Researcher: The target's only tryptophan stands out: it sits among phenylalanines on the strands of a bacterial cold shock domain-containing protein, a fold known for binding nucleic acids through such aromatics. I want to know what a small three-helix binder needs here. These are the two starting sequences.

Target: MRGAVKWYDARKGFGFITAADGAEYFVHRSALGSRRALRRGQVVAFRLGEGESGGPQVIDLEHLPKSAKQPES
Starting binder: GEQEEEEEQEEAAREAIAELFEAVEAAAARGGSRSTARRYLRRIMRKYPKLSPKYRQIIANFFFITIKEYFFQ

The predicted pose of the binder on its target:
Amino acid sequence: MRGAVKWYDARKGFGFITAADGAEYFVHRSALGSRRALRRGQVVAFRLGEGESGGPQVIDLEHLPKSAKQPES
Amino acid sequence: GEQEEEEEQEEAAREAIAELFEAVEAAAARGGSRSTARRYLRRIMRKYPKLSPKYRQIIANFFFITIKEYFFQ
Repeated sequence: MRGAVKWYDARKGFGFITAADGAEYFVHRSALGSRRALRRGQVVAFRLGEGESGGPQVIDLEHLPKSAKQPES
Repeated sequence: GEQEEEEEQEEAAREAIAELFEAVEAAAARGGSRSTARRYLRRIMRKYPKLSPKYRQIIANFFFITIKEYFFQ
């Protein structure tokens, strides 16, 4: 799935992703793997998994670069 | 209306998560137990009784992930 970061609180390690269809999904920093952090408006690809208490949450999130020059650094 | 209540629930959930995160972090820093942190979860849930099952699920998922990060099983 594709979407954009709605907002992300790096200190608390959580935020929300707005998917391309407008649905919003909870994301925790554990879904980022070794990634640094999310930025508001960042375009991402992700999968949905089931949370420990149920319901969808983001897993396996990847940043999608818009420009090959800038994001490569 | 129902739309206004949904917006209130989203804001309440965000506040509940922020409050819960700080309580878990403080409990871990003071050498507290997972049972102490779970009591904070129950207290937060009772403090925000208007939360729908959807948002209660999101808060619970956040809590369990955060507990694992701070207390290790």

Modeller: The structures are models, and the direction of each affinity change is computed, with no measurement to confirm it. On the target, W7, F14, F16, F26 and H28 form an aromatic patch. Around it lie basic K6, R11, K12 and R29, acidic E24 and E52, and a glycine-rich turn, G51 to G55. The binder's helices 1 and 3 cover this site. Helix 1 lays R14 on W7 and I17 on F14; helix 3 lays I58 and F62 on the aromatics, while N61 hydrogen-bonds to the turn's backbone.

Researcher: Take helix 3 first. What do A60S, F64I and I65L do together?

Modeller: Predicted affinity rises, so this mutant becomes the parent. The direct contacts hardly change: I64 still rests on the target's E52, L65 on H28, and S60 only grazes S53. Nearby, the binder's T66 gains a hydrogen bond to H28 and E69 now packs against R29, which may help. The three mutations can't be separated.

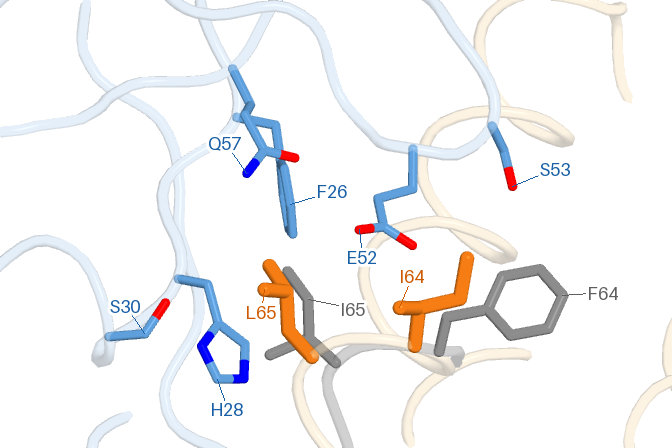
Binder mutations F64I and I65L near the target's H28 and E52, with the old side chains gray, the new ones orange and the target's residues blue. The close-ups each come from a single predicted structure, whose polar contacts are dashed; the discussion ignores those that don't recur across predictions.

Researcher: Next, A18G and E22D on helix 1, with S60Q on helix 3.

Modeller: Predicted affinity is essentially unchanged, and the parent stays. G18 loses most of A18's contact with the target's K12, while D22 keeps E22's salt bridge with R11. Q60 packs on S53, but the T66 and E69 contacts just gained disappear. Those small gains and losses may cancel.

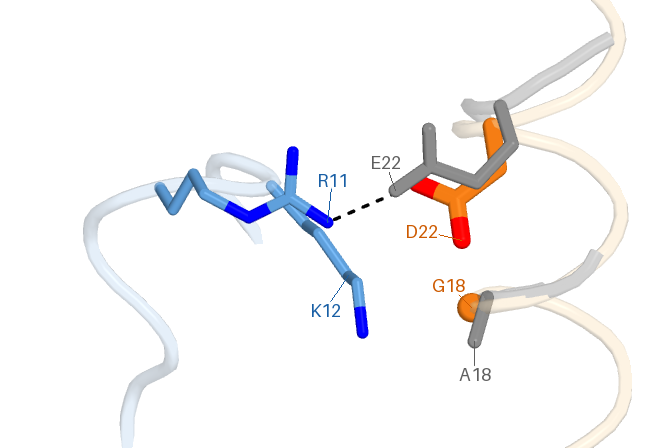
Binder mutations A18G and E22D beside the target's R11 and K12.

Researcher: What about F21D on helix 1 with Q57L and E69S on helix 3?

Modeller: This mutant is predicted to bind worse, so the parent holds. F21 lies on the target's R11 and K12; D21 instead pairs with R29. S69 keeps only a hydrogen bond to R29 where E69 has a salt bridge, and the binder's E22 and E25 lose theirs with R11. L57 still packs on the turn. Lost charge pairing is a plausible cause, though no single mutation can be blamed.

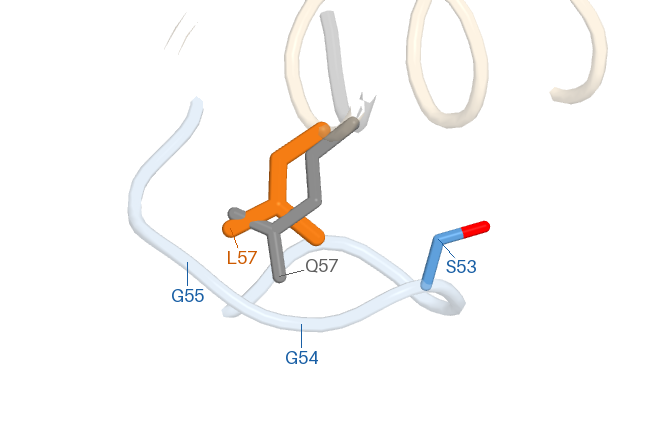
Binder mutation Q57L at the target's glycine-rich turn, S53 to G55.

Researcher: Now R14N and A18R on helix 1, plus L65K on helix 3.

Modeller: Predicted affinity falls sharply, and the parent remains. Contact isn't what's missing: N14 still touches the target's W7, K65 still touches H28, and R18 reaches F14 as well as K12. But R18 sets a positive charge against the positive K12, a likely cost. The T66 bond to H28 is also lost.

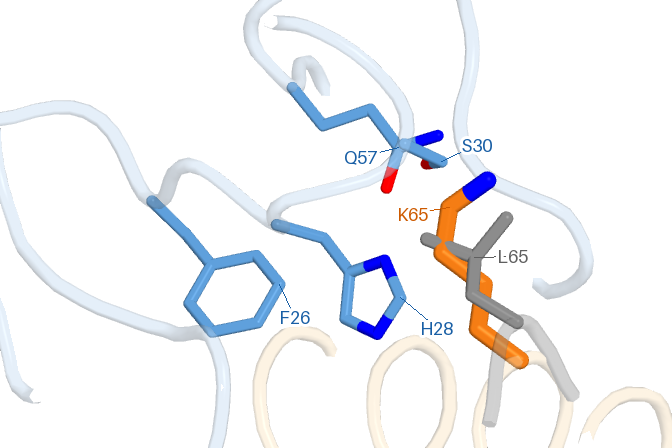
Binder mutation L65K near the target's F26, H28 and S30.

Researcher: Then three helix 1 positions turn greasy or stay so: E10L, R14I and I17L.

Modeller: No real change in predicted affinity; the parent is kept. E10 has a salt bridge with the target's K6 and a hydrogen bond to W7, but sits close to the like-charged E24. L10 gives up all three and packs on K6 and F16. I14 stays on W7, and L17 spreads over F14, F16 and F26. The extra greasy contact may simply pay for the lost polar ones.

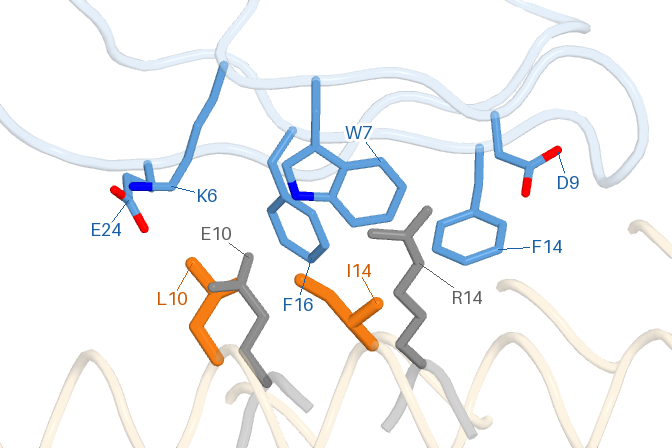
Binder mutations E10L and R14I around the target's K6, W7, F16 and E24.

Researcher: And E10M, combined with E2A at the start of helix 1 and K68R on helix 3?

Modeller: It is expected to be a stronger binder and becomes the parent. M10 packs on the target's K6, W7, F16 and E24, and E10's negative charge no longer faces E24, which probably helps. A2 touches nothing, as E2 did. R68 only grazes E52, losing K68's salt bridge, so that contact doesn't explain the gain.

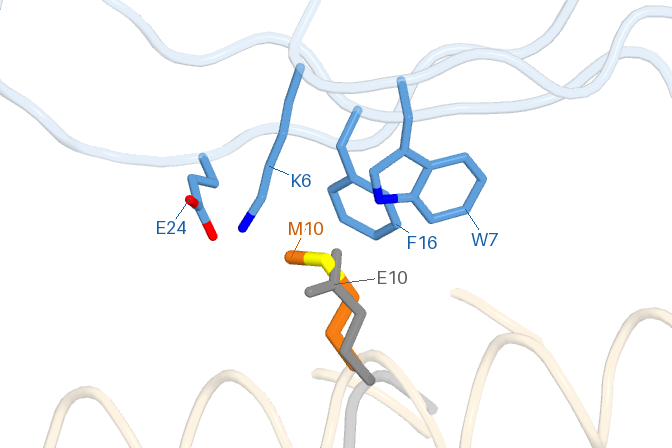
Binder mutation E10M among the target's K6, W7, F16 and E24.

Researcher: Two changes of shape on helix 3: I58L and I64L.

Modeller: Predicted affinity is lower, and the parent stands. L58 still covers the target's F16 and F26, and L64 still lies on E52. Around them, M10 lets go of K6 and the binder's Y55 lets go of F16. Leucine is the same size as isoleucine but differently branched, so a poorer fit is possible; the contacts don't say at which position.

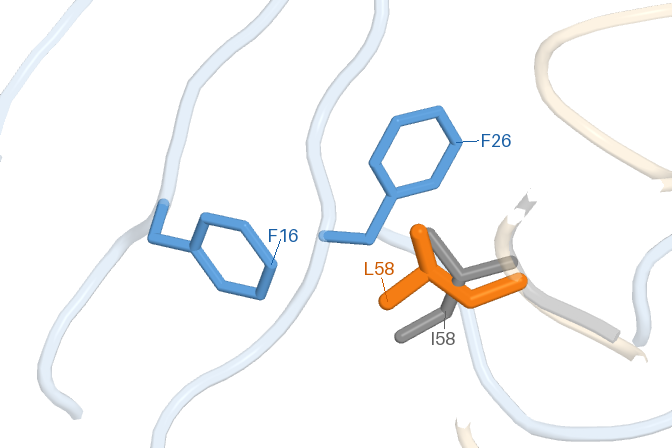
Binder mutation I58L over the target's F16 and F26.

Researcher: F21L and E25G on helix 1, with Y55R on helix 3?

Modeller: This is predicted to bind worse, so the parent is retained. L21 leaves the target's R11 and K12 for F14, G25 drops E25's salt bridge with R11, and R55 loses Y55's contact with F16. M10 also loses K6 and W7. New touches on F14 and F26 apparently don't compensate.

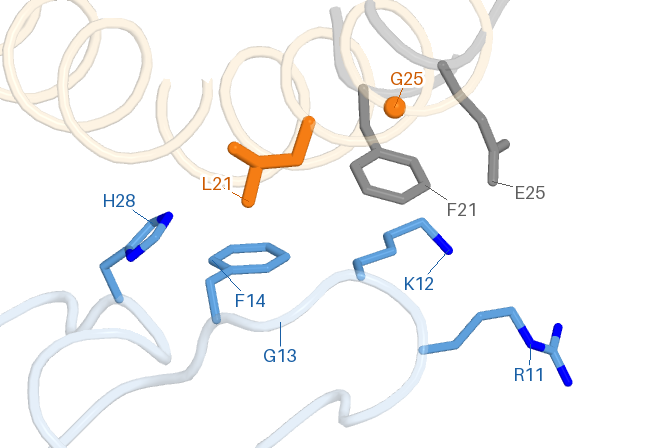
Binder mutations F21L and E25G near the target's R11, K12 and F14.

Researcher: On helix 3, Q57E with L65F, a larger aromatic.

Modeller: Predicted affinity falls; no change of parent. F65 touches more of the target than L65 does, reaching F26, H28, S30 and the target's own Q57, yet the mutant loses the T66 bond to H28. E57 still packs on G54, but adds negative charge to a turn that already carries E52, a possible penalty.

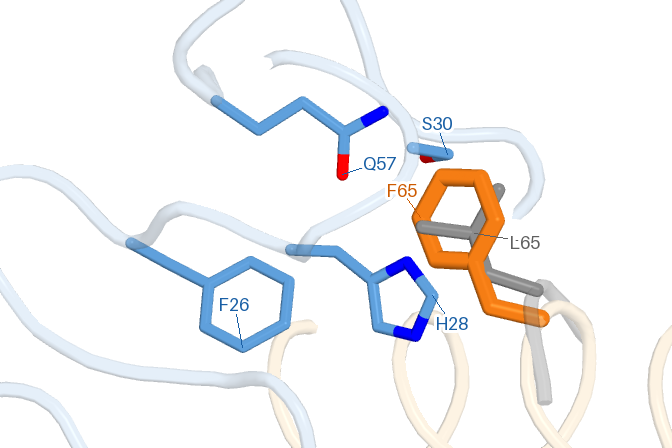
Binder mutation L65F against the target's F26, H28, S30 and Q57.

Researcher: M10Y on helix 1, with I58L and N61S on helix 3.

Modeller: A much weaker binder is expected, and the parent stays. Y10 keeps the target's K6, W7 and F16 and even hydrogen-bonds to W7. At the turn, N61 packs on G51 and S53 and hydrogen-bonds to the backbone of E52, S53 and G54; S61 keeps only the bond to S53. The shorter side chain's lost reach is a likely part of the fall, but L58 is present too.

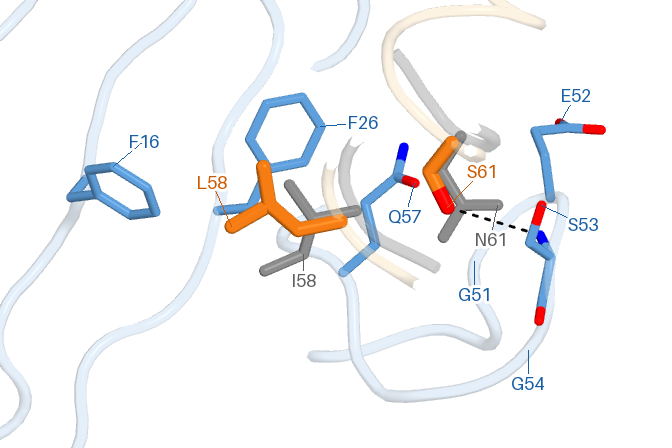
Binder mutations I58L and N61S near the target's F16, F26 and glycine-rich turn.

Researcher: I58V, then, with G1S at the very start of the chain?

Modeller: Predicted affinity is higher, and this mutant is the new parent. V58 rests on the same target pair, F16 and F26, as I58. Residue 1 touches nothing before or after, so V58 is the likelier source. Valine is smaller and may fit better between the helix and those rings, though the contact pattern itself doesn't show why.

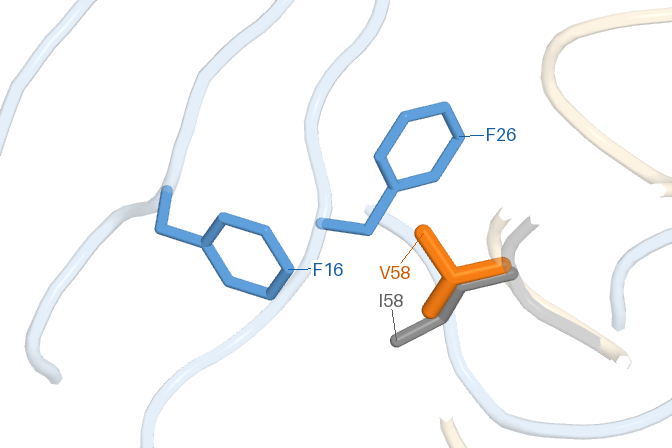
Binder mutation I58V over the target's F16 and F26.

Researcher: R14L on helix 1, N61Y and E69D on helix 3.

Modeller: Predicted affinity drops a long way; the parent holds. The model no longer settles on a reliable way of docking, so there are no new contacts to interpret. In the parent, R14 packs on the target's W7 and pairs with D9, N61 grips the turn and E69 pairs with R29. Tyrosine's bulk at 61 could be the problem, but that is a guess.

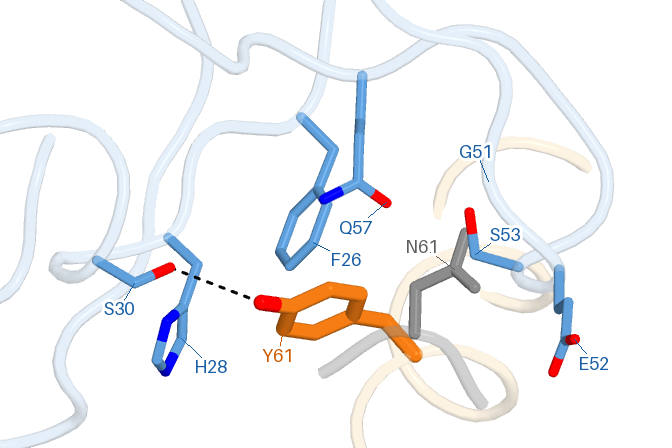
Binder mutation N61Y near the target's G51, E52 and S53.

Researcher: Three arginines now: Q3R and E5R on helix 1, K54R on helix 3.

Modeller: The mutant is predicted to bind better and takes over as parent. R3 forms a salt bridge with the target's E24, though it also sits near the like-charged K6. R54 hydrogen-bonds to E24's backbone, where K54 only brushes it. R5 touches nothing. Positive charge near E24 is the natural explanation, shared between R3 and R54.

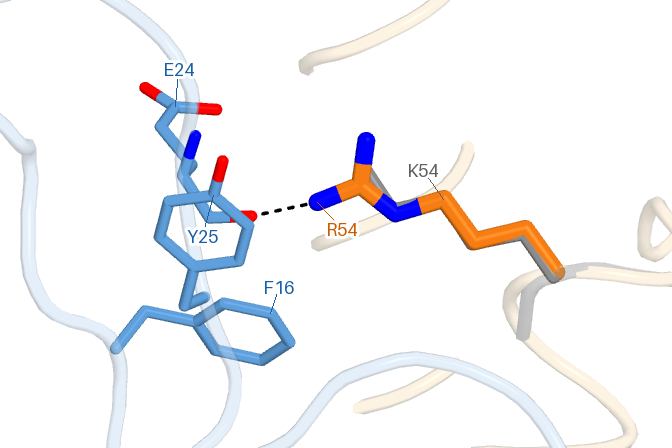
Binder mutation K54R beside the target's E24 and Y25.

Researcher: A18G and E22D again, this time with Q57N.

Modeller: Predicted affinity holds level, so the parent is unchanged. N57 still packs on the target's G54 but loses Q57's hydrogen bond to the backbone of S53, perhaps because it is shorter. G18 again barely meets K12, and D22 keeps the salt bridge with R11.

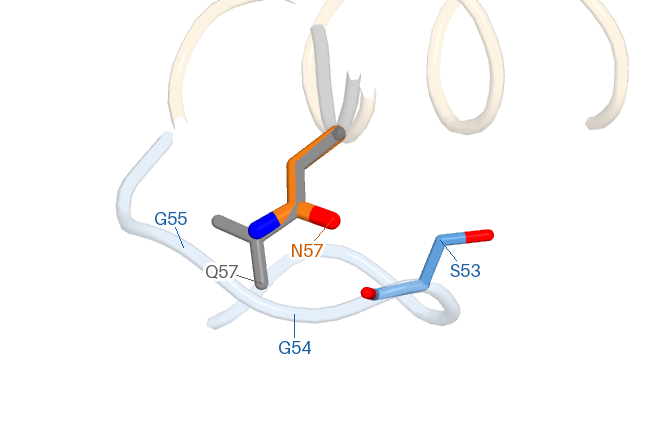
Binder mutation Q57N at the target's S53 and G54.

Researcher: And Q57N with S35A on helix 2 and P49S in the loop before helix 3?

Modeller: Again there is no clear shift in predicted affinity, and the parent stays. Positions 35 and 49 are away from the target in both versions. N57 makes the same trade, keeping G54 and losing the S53 bond, so that bond seems to be worth little here.

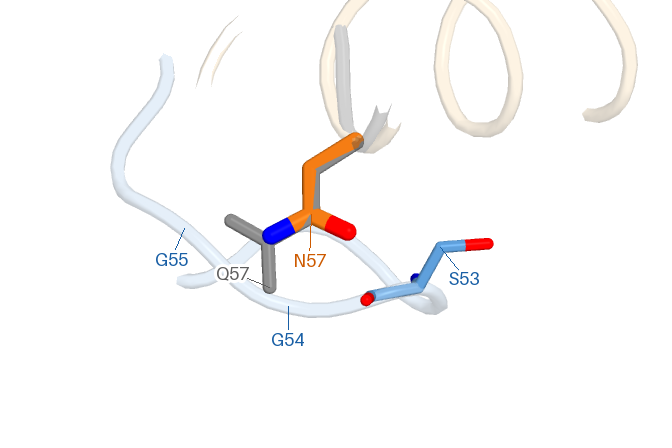
Binder mutation Q57N beside the target's S53, G54 and G55.

Researcher: E7Y on helix 1 with V58L on helix 3?

Modeller: Predicted affinity falls heavily, and the parent remains. Y7 loses E7's salt bridge with the target's K6 and touches nothing steadily. L58 covers F16 and F26 as V58 does, but M10 loses K6 and W7. The lost charge pair probably contributes; leucine's share stays unresolved.

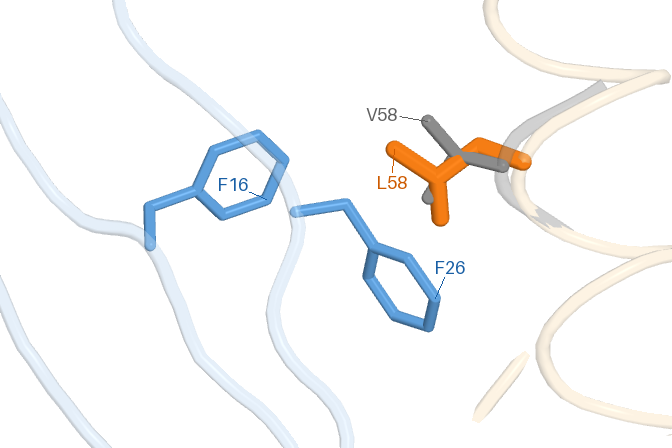
Binder mutation V58L over the target's F16 and F26.

Researcher: A18G with T36V on helix 2?

Modeller: Predicted affinity stays about where it is, and the parent is kept. G18 has little left of A18's contact with the target's K12, and position 36 makes no contact either way. That small patch on K12 seems to matter little.

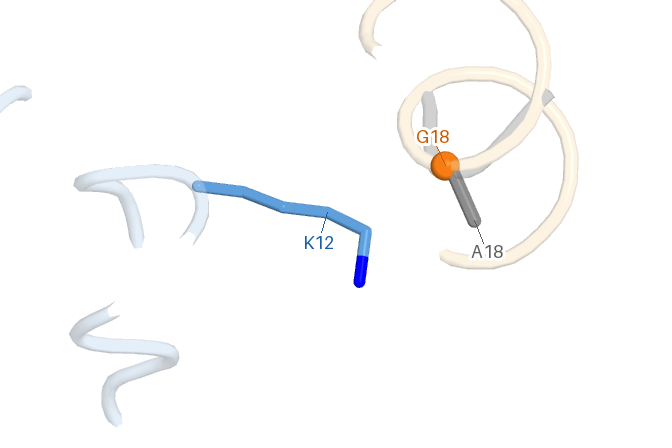
Binder mutation A18G beside the target's K12.

Researcher: Where does that leave the design?

Modeller: The last parent, the arginine mutant, is the best overall, with predicted affinity far above the start.

Final binder: SAREREEEQMEAAREAIAELFEAVEAAAARGGSRSTARRYLRRIMRKYPKLSPRYRQVISNFFILTIREYFFQ

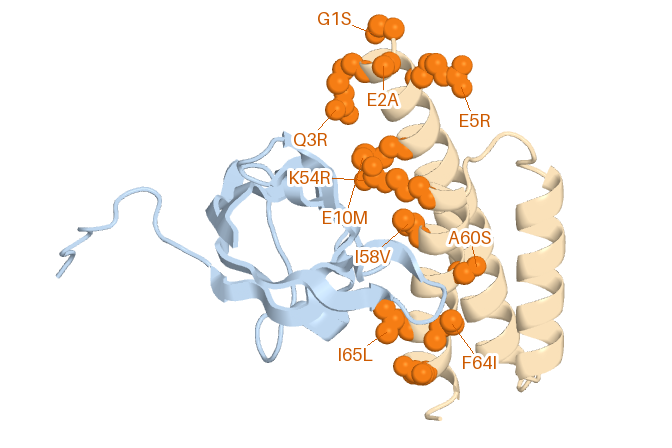
The whole final complex, target pale blue and binder pale orange, with side chains changed from the start as orange spheres.

Researcher: So what does this target want from a binder?

Modeller: Over the aromatic patch, the predictions favor compact greasy side chains. At 58, valine or isoleucine looks safer than leucine, which appears in three weaker mutants, always with company. At 10, methionine suits the ground between W7 and E24; leucine comes out level in its mixture, and tyrosine sits in a much weaker one. At 65, leucine is favored over lysine or phenylalanine.

At the glycine-rich turn, keep N61, since both mutants that replace it fall far. Position 57 tolerates asparagine, while leucine and glutamate there accompany losses.

Charge should mirror the target: acids at 7, 22, 25 and 69 facing K6, R11 and R29, with aspartate acceptable at 22, and arginines at 3 and 54 facing E24. F21 also looks worth keeping over R11 and K12. The predictions advise against acid beside E24 or added positive charge beside K12. Most mutations come in groups, so these are leanings, and whether any of these designs binds is still unknown.